A binder for this site has to cover greasy side chains, find partners for exposed backbone and accommodate charges of both signs, all on one small protein. The target is a bacterial 4Fe-4S ferredoxin-type domain-containing protein, and the binder is an antibody Fv. Every structure and binding effect described here is computed, not measured.

Target: MFEVVINTEYCKGCGYCVTFCPKECLDIGEQFNSKGYRYPFIKDPECCIGCLSCAKLCPDFAIEIYKLAEK

Starting design: VH: EVQLQQSGPGLVKPSQTLSLTCAISGDSINAEGTIWNWIRQSPSRGLEWLGRTIFEDEFYNDYAVSVKSRITINPDTSKNQFSLQLNSVTPEDTAVYYCARIAVILSPSGRGVAIDVWGQGTMVTVSS VL: QAVVTQPASVSGSPGQSITISCTGTSSDFGGYNMVSWYQQHPGKAPKLIIYEVSKRPSGISYRFSGSKSGNTASLTISGLQAEDEANYYCSSRGRTVSFGGGTKVTVL

Structure prediction before any mutation:
Amino acid sequence: MFEVVINTEYCKGCGYCVTFCPKECLDIGEQFNSKGYRYPFIKDPECCIGCLSCAKLCPDFAIEIYKLAEK
Amino acid sequence: EVQLQQSGPGLVKPSQTLSLTCAISGDSINAEGTIWNWIRQSPSRGLEWLGRTIFEDEFYNDYAVSVKSRITINPDTSKNQFSLQLNSVTPEDTAVYYCARIAVILSPSGRGVAIDVWGQGTMVTVSS
Amino acid sequence: QAVVTQPASVSGSPGQSITISCTGTSSDFGGYNMVSWYQQHPGKAPKLIIYEVSKRPSGISYRFSGSKSGNTASLTISGLQAEDEANYYCSSRGRTVSFGGGTKVTVL
């Protein structure tokens, strides 16, 4: 199981993470950061498969992925 | 140079299955940073995204809500192609069908993501 | 799907500049830089001319430029030429892809 951490103030709203997520775990929310950009949120905390595509593609380095110990 | 070559019949009877194939040259269907899509175009609906497949250790599909119950996209790595099946077609499914690649683009203007390659299009008429 | 609105037609004389607008809802466009523009000549597939609001792929003329303010993106064609006569579509990209209805450009 993986945790997706989004540093929302870094995000400039390119949408790459939403587009390239194979499981569609991310969506663009309705909230704006202090710079006027909408940012993504995780729809389901159990969705992520840990592929790292979103973190690798993010031009703002706004996304971190952590592997969680189940027990 | 990446090229997408489409094939499939242009006439389908109502209630039957529309079946199209997109062959990829100059790229691999399982390449990182690529998404393989089907899009259609009709006078009444304009350009309409239908669905896509993306590779991450295996293929993952997503489909537009409007066709979700009737559509299947089948990637085939051995032939480097992907197909569209649309079941139970009606005359409202008459359109020009395109396959298309979304990719990361690098140019002097900078890095970005968009549909950068389209197939030639296949006119499909659904009629008795 | 998302409603993305374009004018049905725009016309101009050779050598002039024209601008095509593309207006979305805040859920499509506000705070996003995910706008692309496509050119389509009759009988042909669409071709990417602008991505991420204002960026040009290699091989696209500098006469094509893009901008966005609020919920409205704009495509400008300067030095209008006969071969620019085509349909132009804007799109927004998120989890899916939404397209505008298209604008026919006529060169007078």

Numbering runs sequentially along each chain. Binder residues carry a VH or VL label, and unlabelled residues belong to the target. Each trial is compared with the reference, the best design so far, and its swaps are kept only if it becomes the new reference.

Trial 1 makes VH Gly112Ala/Val113Gly in CDR-H3, where the glycine grazes Tyr16 and the valine rests against Tyr16 and Phe20. The pair is worth a look, because it sharply impairs predicted binding. No reliable pose emerges. Stripping cover from two aromatic rings could be responsible, as could restricting the loop's backbone.

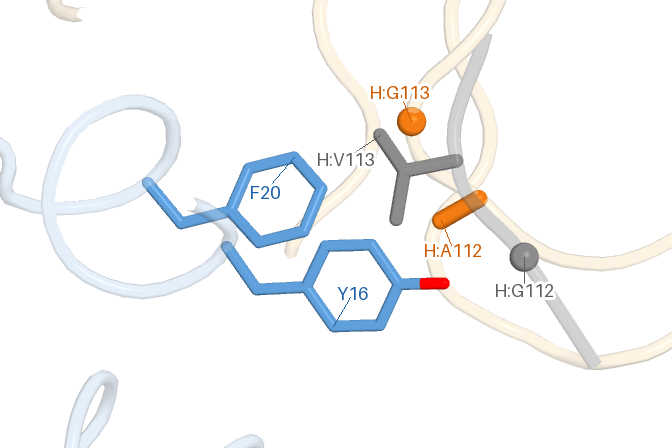
VH Gly112Ala/Val113Gly beside Tyr16 and Phe20, with old side chains gray, new ones orange and target residues blue. In every panel, a dashed line is a polar contact in that particular model; a bond that most other predictions lack is treated as absent in the text.

Trial 2 is VH Ile35Val/VL Gly94Asp. The isoleucine lies against Thr19 and Phe20, and the glycine's backbone hydrogen-bonds to Thr19. If these swaps are introduced, the predicted verdict is impairment. The pose is again uncertain, so shorter reach and added charge remain equally plausible causes.

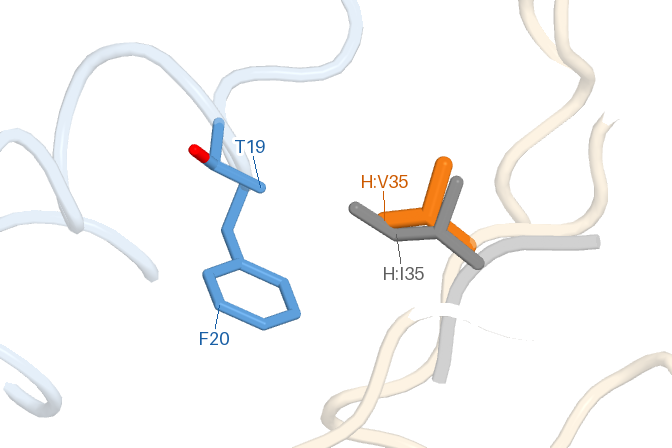
VH Ile35Val with Thr19 and Phe20.

Trial 3 is VH Glu56Phe/VL Asp28Tyr. The glutamate, in CDR-H2, touches Pro22 and Cys51 and hydrogen-bonds to Ser53, while the aspartate brushes Arg38. Predicted binding improves, making this the reference. VH Phe56 settles on Ile49 and Cys51, a nonpolar patch that probably suits a ring better than a carboxylate. VL Tyr28 finds no stable partner. Elsewhere, VH Glu32 gains a salt bridge to Lys56, and VL Gly31 a backbone bond with Arg38.

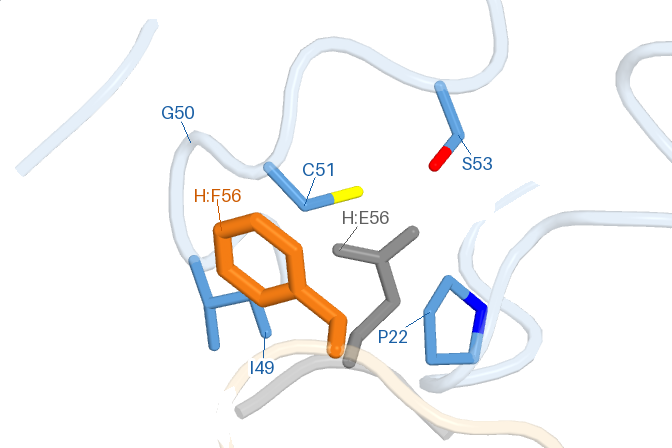
VH Glu56Phe with Pro22, Ile49, Cys51 and Ser53.

Trial 4, VH Arg111Glu/VL Tyr28Gly, replaces an arginine bonded to the Leu57 backbone and that unengaged tyrosine. These swaps hardly move predicted binding. VH Glu111 only skims Tyr16 and VL Gly28 stays unengaged, suggesting that neither original side chain is essential.

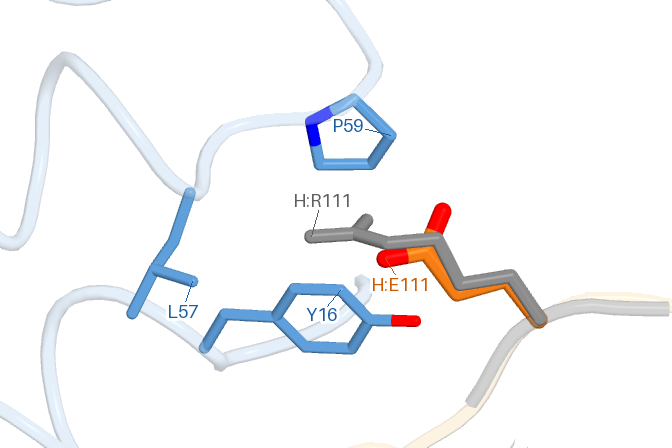
VH Arg111Glu with Tyr16, Leu57 and Pro59.

Trial 5 makes VL Ser27Phe/Tyr32Leu in CDR-L1. The serine grazes Ile28 and Arg38, and the tyrosine sits against both and Gly13. The predicted verdict is improvement, and the reference takes both swaps. The new residues keep the same partners, while VL Asn33 gains a hydrogen bond to the Lys12 backbone. Perhaps the smaller leucine lets the loop settle closer.

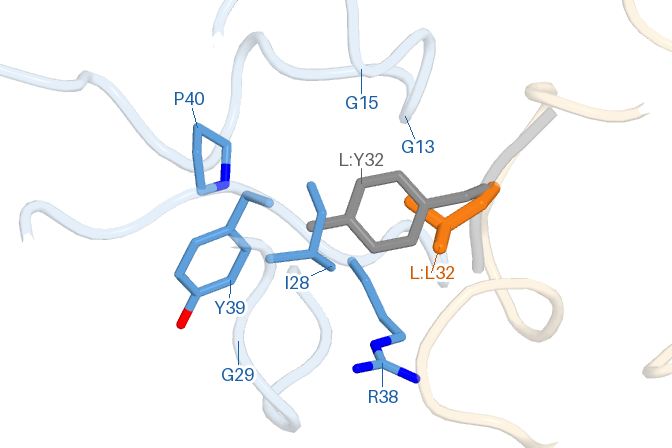
VL Tyr32Leu with Gly13, Ile28 and Arg38.

In trial 6, VH Phe56Leu/Val113Met, the outgoing residues cover Cys51 and the Tyr16 and Phe20 pair, respectively. Predicted binding deteriorates badly. VH Leu56 touches Pro22 and Cys51, and VH Met113 keeps both rings. However, VH Ile54 leaves Pro22, and the Glu24 salt bridge passes from VH Arg52 to VL Arg95. Side-chain shape seems to matter here, beyond greasiness alone.

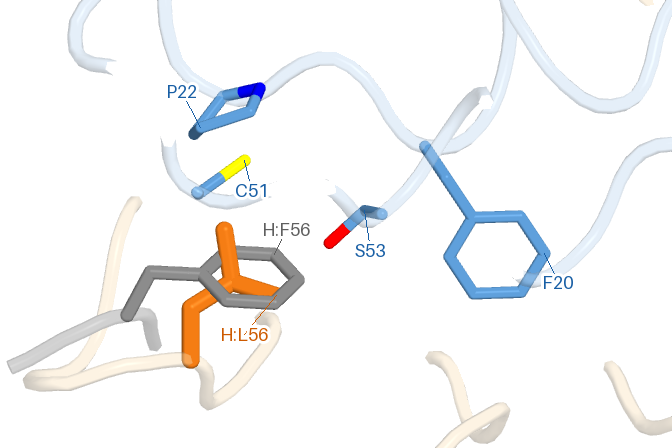
VH Phe56Leu with Phe20, Pro22, Cys51 and Ser53.

Trial 7, VH Gly112Ser/VL Gly31Arg, replaces the glycine near Tyr16 and the one bonded backbone to backbone with Arg38. The combination severely impairs predicted binding, leaving no trustworthy pose. Either loop may need glycine's freedom, and an arginine beside Arg38 could add repulsion.

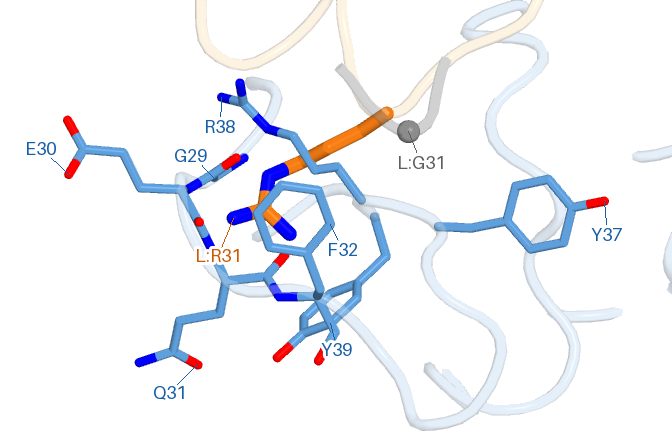
VL Gly31Arg, laid onto the earlier design's pose, near Phe32 and Arg38.

Trial 8 is VH Arg52His/VL Gly94Ala. The arginine bonds to the Cys21 backbone and pairs with Glu24, while the glycine bonds to Thr19. The predicted verdict is a large impairment. VL Ala94 still holds Thr19, but VH His52, shorter and mostly neutral, reaches neither partner, making it the likelier cause. VL Leu32 also loses Arg38, and VL Arg93 loses Cys14.

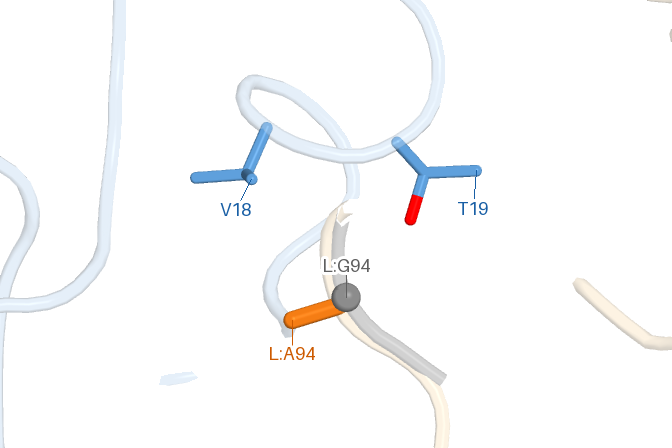
VL Gly94Ala with Val18 and Thr19.

Trial 9, VL Phe27Ala/Leu32Ala, trims a ring that skims Ile28 and Arg38 and a leucine that covers both and Gly13. Predicted binding deteriorates. VL Ala27 touches Arg38, but VL Ala32 keeps only Gly13, and the VL Asn33 bond to Lys12 disappears. A methyl group is probably too small to cover Ile28.

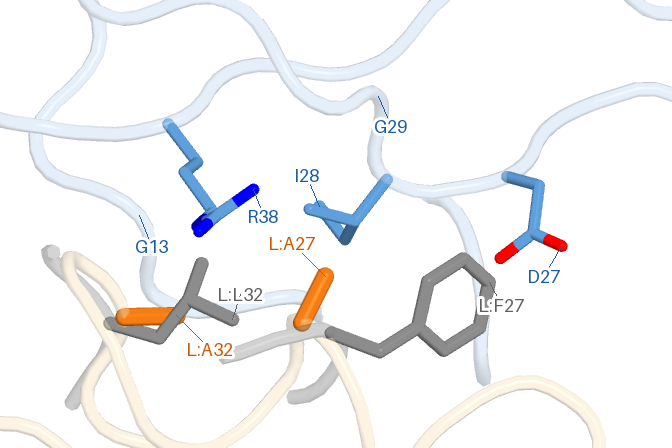
VL Phe27Ala/Leu32Ala with Gly13, Ile28 and Arg38.

Trial 10 is VH Glu32Lys/Arg111Gly. The glutamate pairs with Lys56, and the arginine now only brushes Tyr16 and Leu57. Together the swaps greatly impair predicted binding, and no dependable pose forms. Since VH position 111 has already tolerated glutamate, suspicion falls on placing lysine opposite Lys56, though a loosened CDR-H3 could contribute.

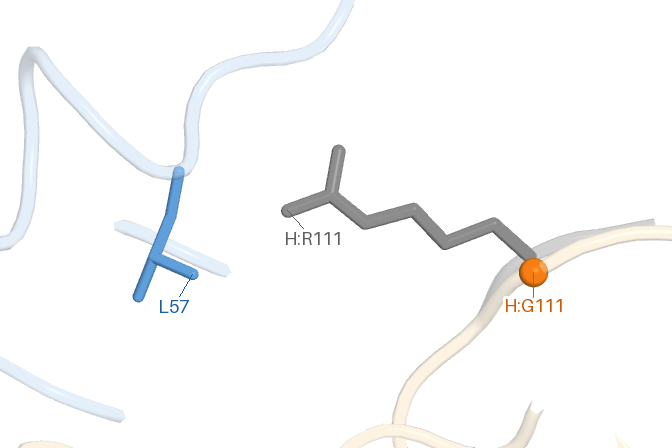
VH Arg111Gly, laid onto the earlier design's pose, near Leu57.

Trial 11, VL Phe27Ser/Tyr28Asp, restores two starting residues in place of the ring skimming Ile28 and Arg38 and the idle tyrosine. The predicted verdict is essentially no change. The VL Ser27 backbone bonds to Arg38 as VL Ser26 lets go, and VL Asp28 grazes it. This points to VH Phe56 and VL Leu32 as the sources of the earlier gains.

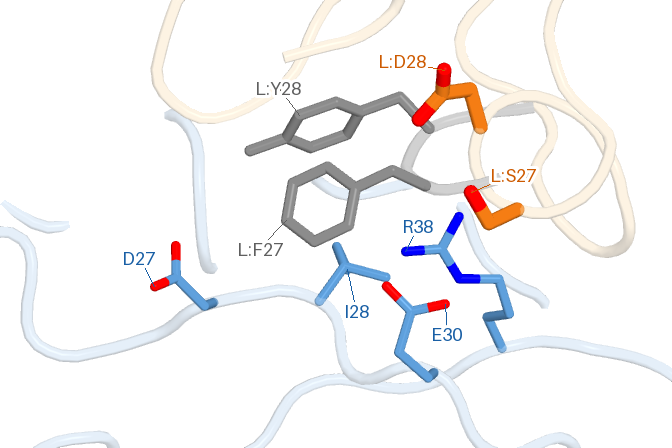
VL Phe27Ser/Tyr28Asp with Ile28, Glu30 and Arg38.

Trial 12 is VH Gly33Phe/VL Ser26Ala. The glycine, in CDR-H1, scarcely reaches Phe20, and the serine's backbone bonds to Arg38. Predicted binding improves, and this becomes the reference. VL Ala26 keeps the bond, while VH Phe33 spreads over helical Ser53, Lys56 and Leu57. Burying that surface probably explains the gain, although neither swap is tested alone.

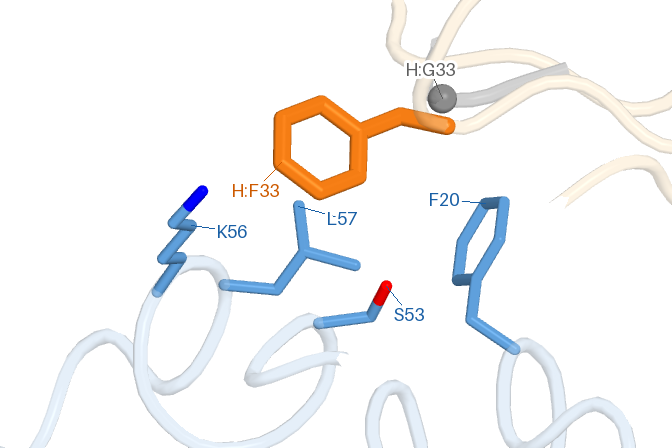
VH Gly33Phe with Phe20, Ser53, Lys56 and Leu57.

Trial 13, VH Phe56Gln/VL Gly31Tyr, replaces the ring on Ile49 and Cys51 and the glycine bonded to Arg38. It strongly impairs predicted binding. VH Gln56 touches Pro22 and Cys51 and bonds to Ser53, much as glutamate did, but misses Ile49. VL Tyr31 lies on Ile28 and Arg38, apparently crowding its loop: backbone bonds to Arg38 and Gly13 vanish, and VL Leu32 leaves Arg38.

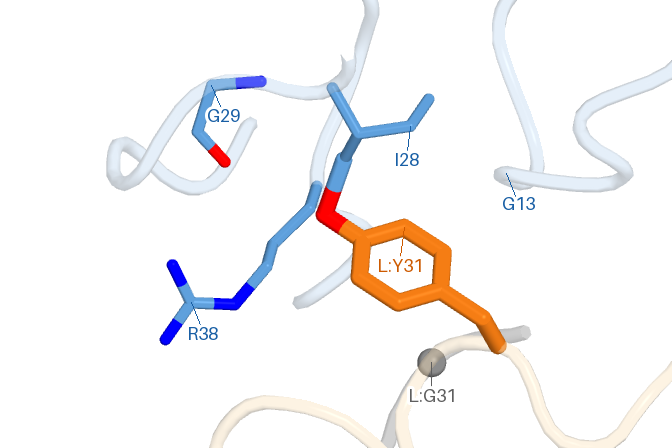
VL Gly31Tyr with Gly13, Ile28 and Arg38, the old binder laid onto the new pose.

Trial 14 is VL Ala26Pro/Arg93Leu. The alanine's backbone bonds to Arg38, while the arginine, in CDR-L3, lies against Thr19 and bonds to it and the Cys14 backbone. The predicted verdict is impairment. VL Pro26 preserves its bond, but VL Leu93 can only lean on Thr19, so the lost polar contacts are the likelier cost.

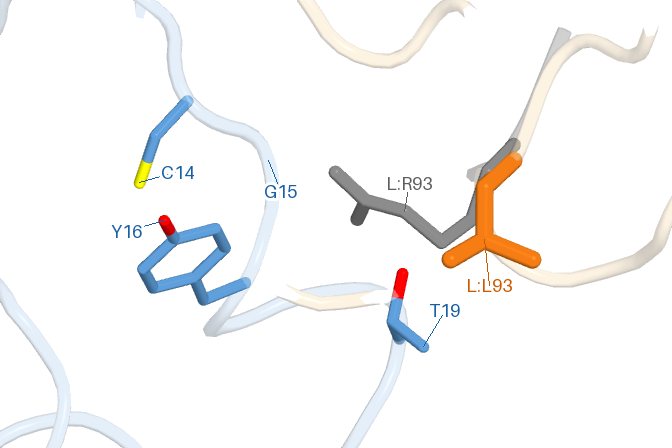
VL Arg93Leu with Cys14, Gly15, Tyr16 and Thr19.

Trial 15, VL Gly30Gln/Gly94Asn, changes glycines whose backbones bond to Arg38 and Thr19, respectively. Predicted binding stays about the same. Both bonds survive, and VL Gln30 also touches Phe32. These positions apparently have room for a neutral side chain.

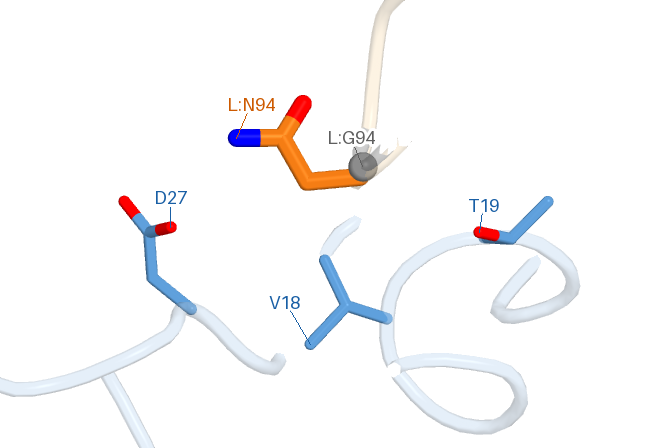
VL Gly94Asn with Val18, Thr19 and Asp27.

Trial 16, VH Arg52Ile/Gly112Ile, replaces the arginine holding Cys21 and Glu24 and the glycine beside Tyr16. It greatly impairs predicted binding. Neither isoleucine finds a lasting contact, and new ones from VH Val104 to Phe20 and Leu57 do not compensate. Both positions have featured in large losses before, so either could be responsible.

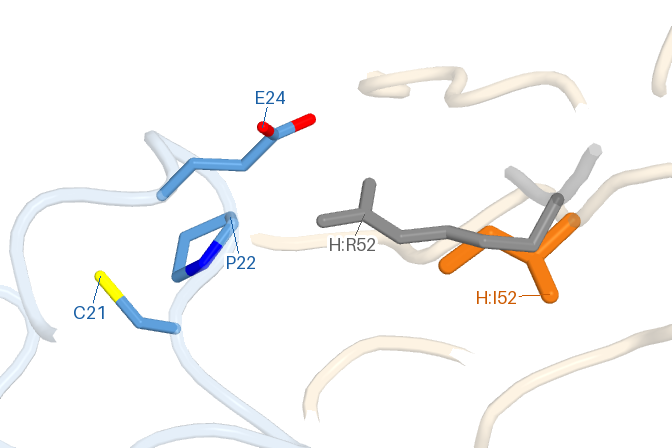
VH Arg52Ile with Cys21, Pro22 and Glu24.

Trial 17 is VL Leu32Ile/Gly94Thr. The leucine covers Gly13, Ile28 and Arg38, and the glycine bonds to Thr19. The predicted verdict is little change. VL Thr94 keeps its backbone bond, but VL Ile32 retains only Arg38 and VL Arg93 releases Cys14. The contacts do not explain why these losses cost so little.

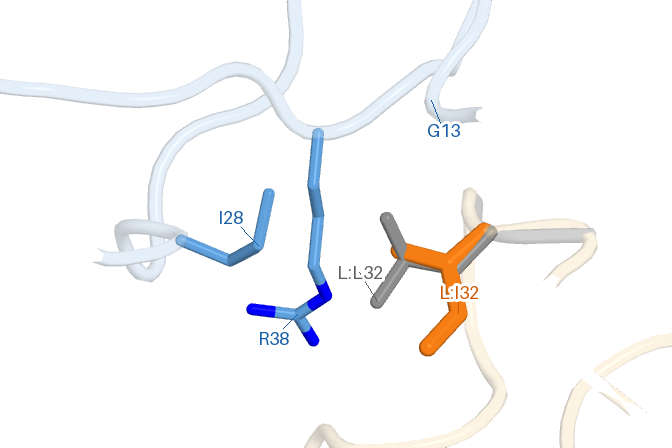
VL Leu32Ile with Gly13, Ile28 and Arg38.

Trial 18 is VL Gly31Asn/Arg95Leu. The glycine bonds to Arg38, and the arginine lies against Glu24, near the like-charged Lys43. Predicted binding deteriorates. VL Leu95 shifts to Val18 and Asp27, and VH Arg52 loses Cys21. VL Asn31 touches Phe32 and Arg38, but it and VL Gly30 lack their backbone bonds to Arg38, which may outweigh any relief from repulsion.

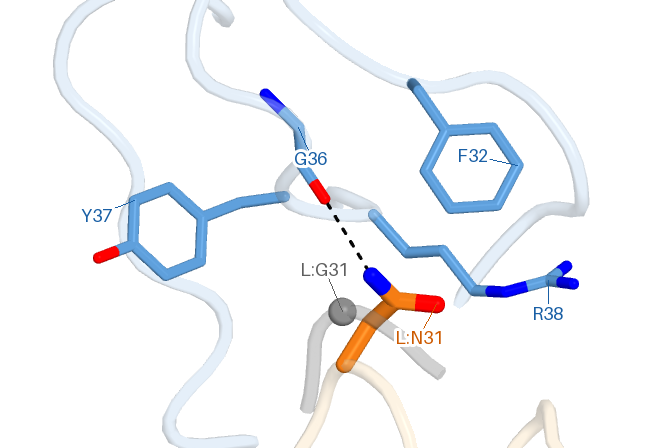
VL Gly31Asn with Phe32, Tyr37 and Arg38.

The best design is the reference from trial 12, carrying VH Gly33Phe/Glu56Phe and VL Ser26Ala/Ser27Phe/Asp28Tyr/Tyr32Leu. Its predicted binding is far better than the start's, with moderate confidence in the modelled interface.

Final design: VH: EVQLQQSGPGLVKPSQTLSLTCAISGDSINAEFTIWNWIRQSPSRGLEWLGRTIFFDEFYNDYAVSVKSRITINPDTSKNQFSLQLNSVTPEDTAVYYCARIAVILSPSGRGVAIDVWGQGTMVTVSS VL: QAVVTQPASVSGSPGQSITISCTGTAFYFGGLNMVSWYQQHPGKAPKLIIYEVSKRPSGISYRFSGSKSGNTASLTISGLQAEDEANYYCSSRGRTVSFGGGTKVTVL

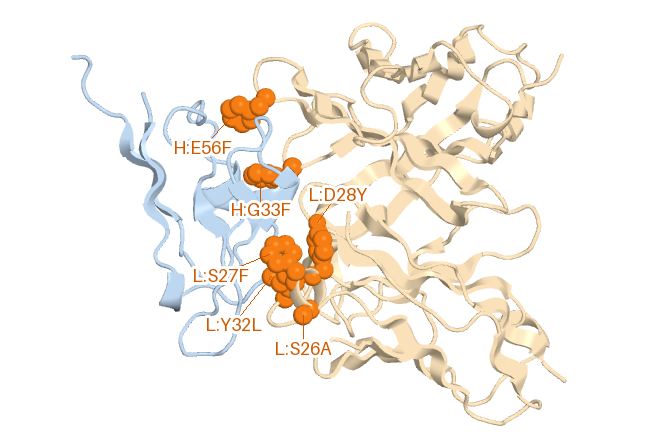
The final complex, with the target pale blue, the binder pale orange and side chains that differ from the start as orange spheres.

The predictions favor aromatic rings at VH 56, over Ile49 and Cys51, and at VH 33, over Ser53, Lys56 and Leu57. They also favor a medium aliphatic side chain at VL 32, with VH Ile35 and VH Val113 kept against Phe20. Around this packing, they favor VH Arg52 for Cys21 and Glu24, VH Glu32 for Lys56, VL Arg93 for Thr19, and a CDR-L1 backbone free to bond with Arg38. VL 27, 28, 30 and 94 and VH 111 accept some variation.

Because swaps come in pairs, individual blame remains an inference. Still, the predictions argue against shortening VH Arg52, removing the VH Phe56 ring, facing Lys56 with a positive charge, or adding a side chain at VH Gly112 or VL Gly31.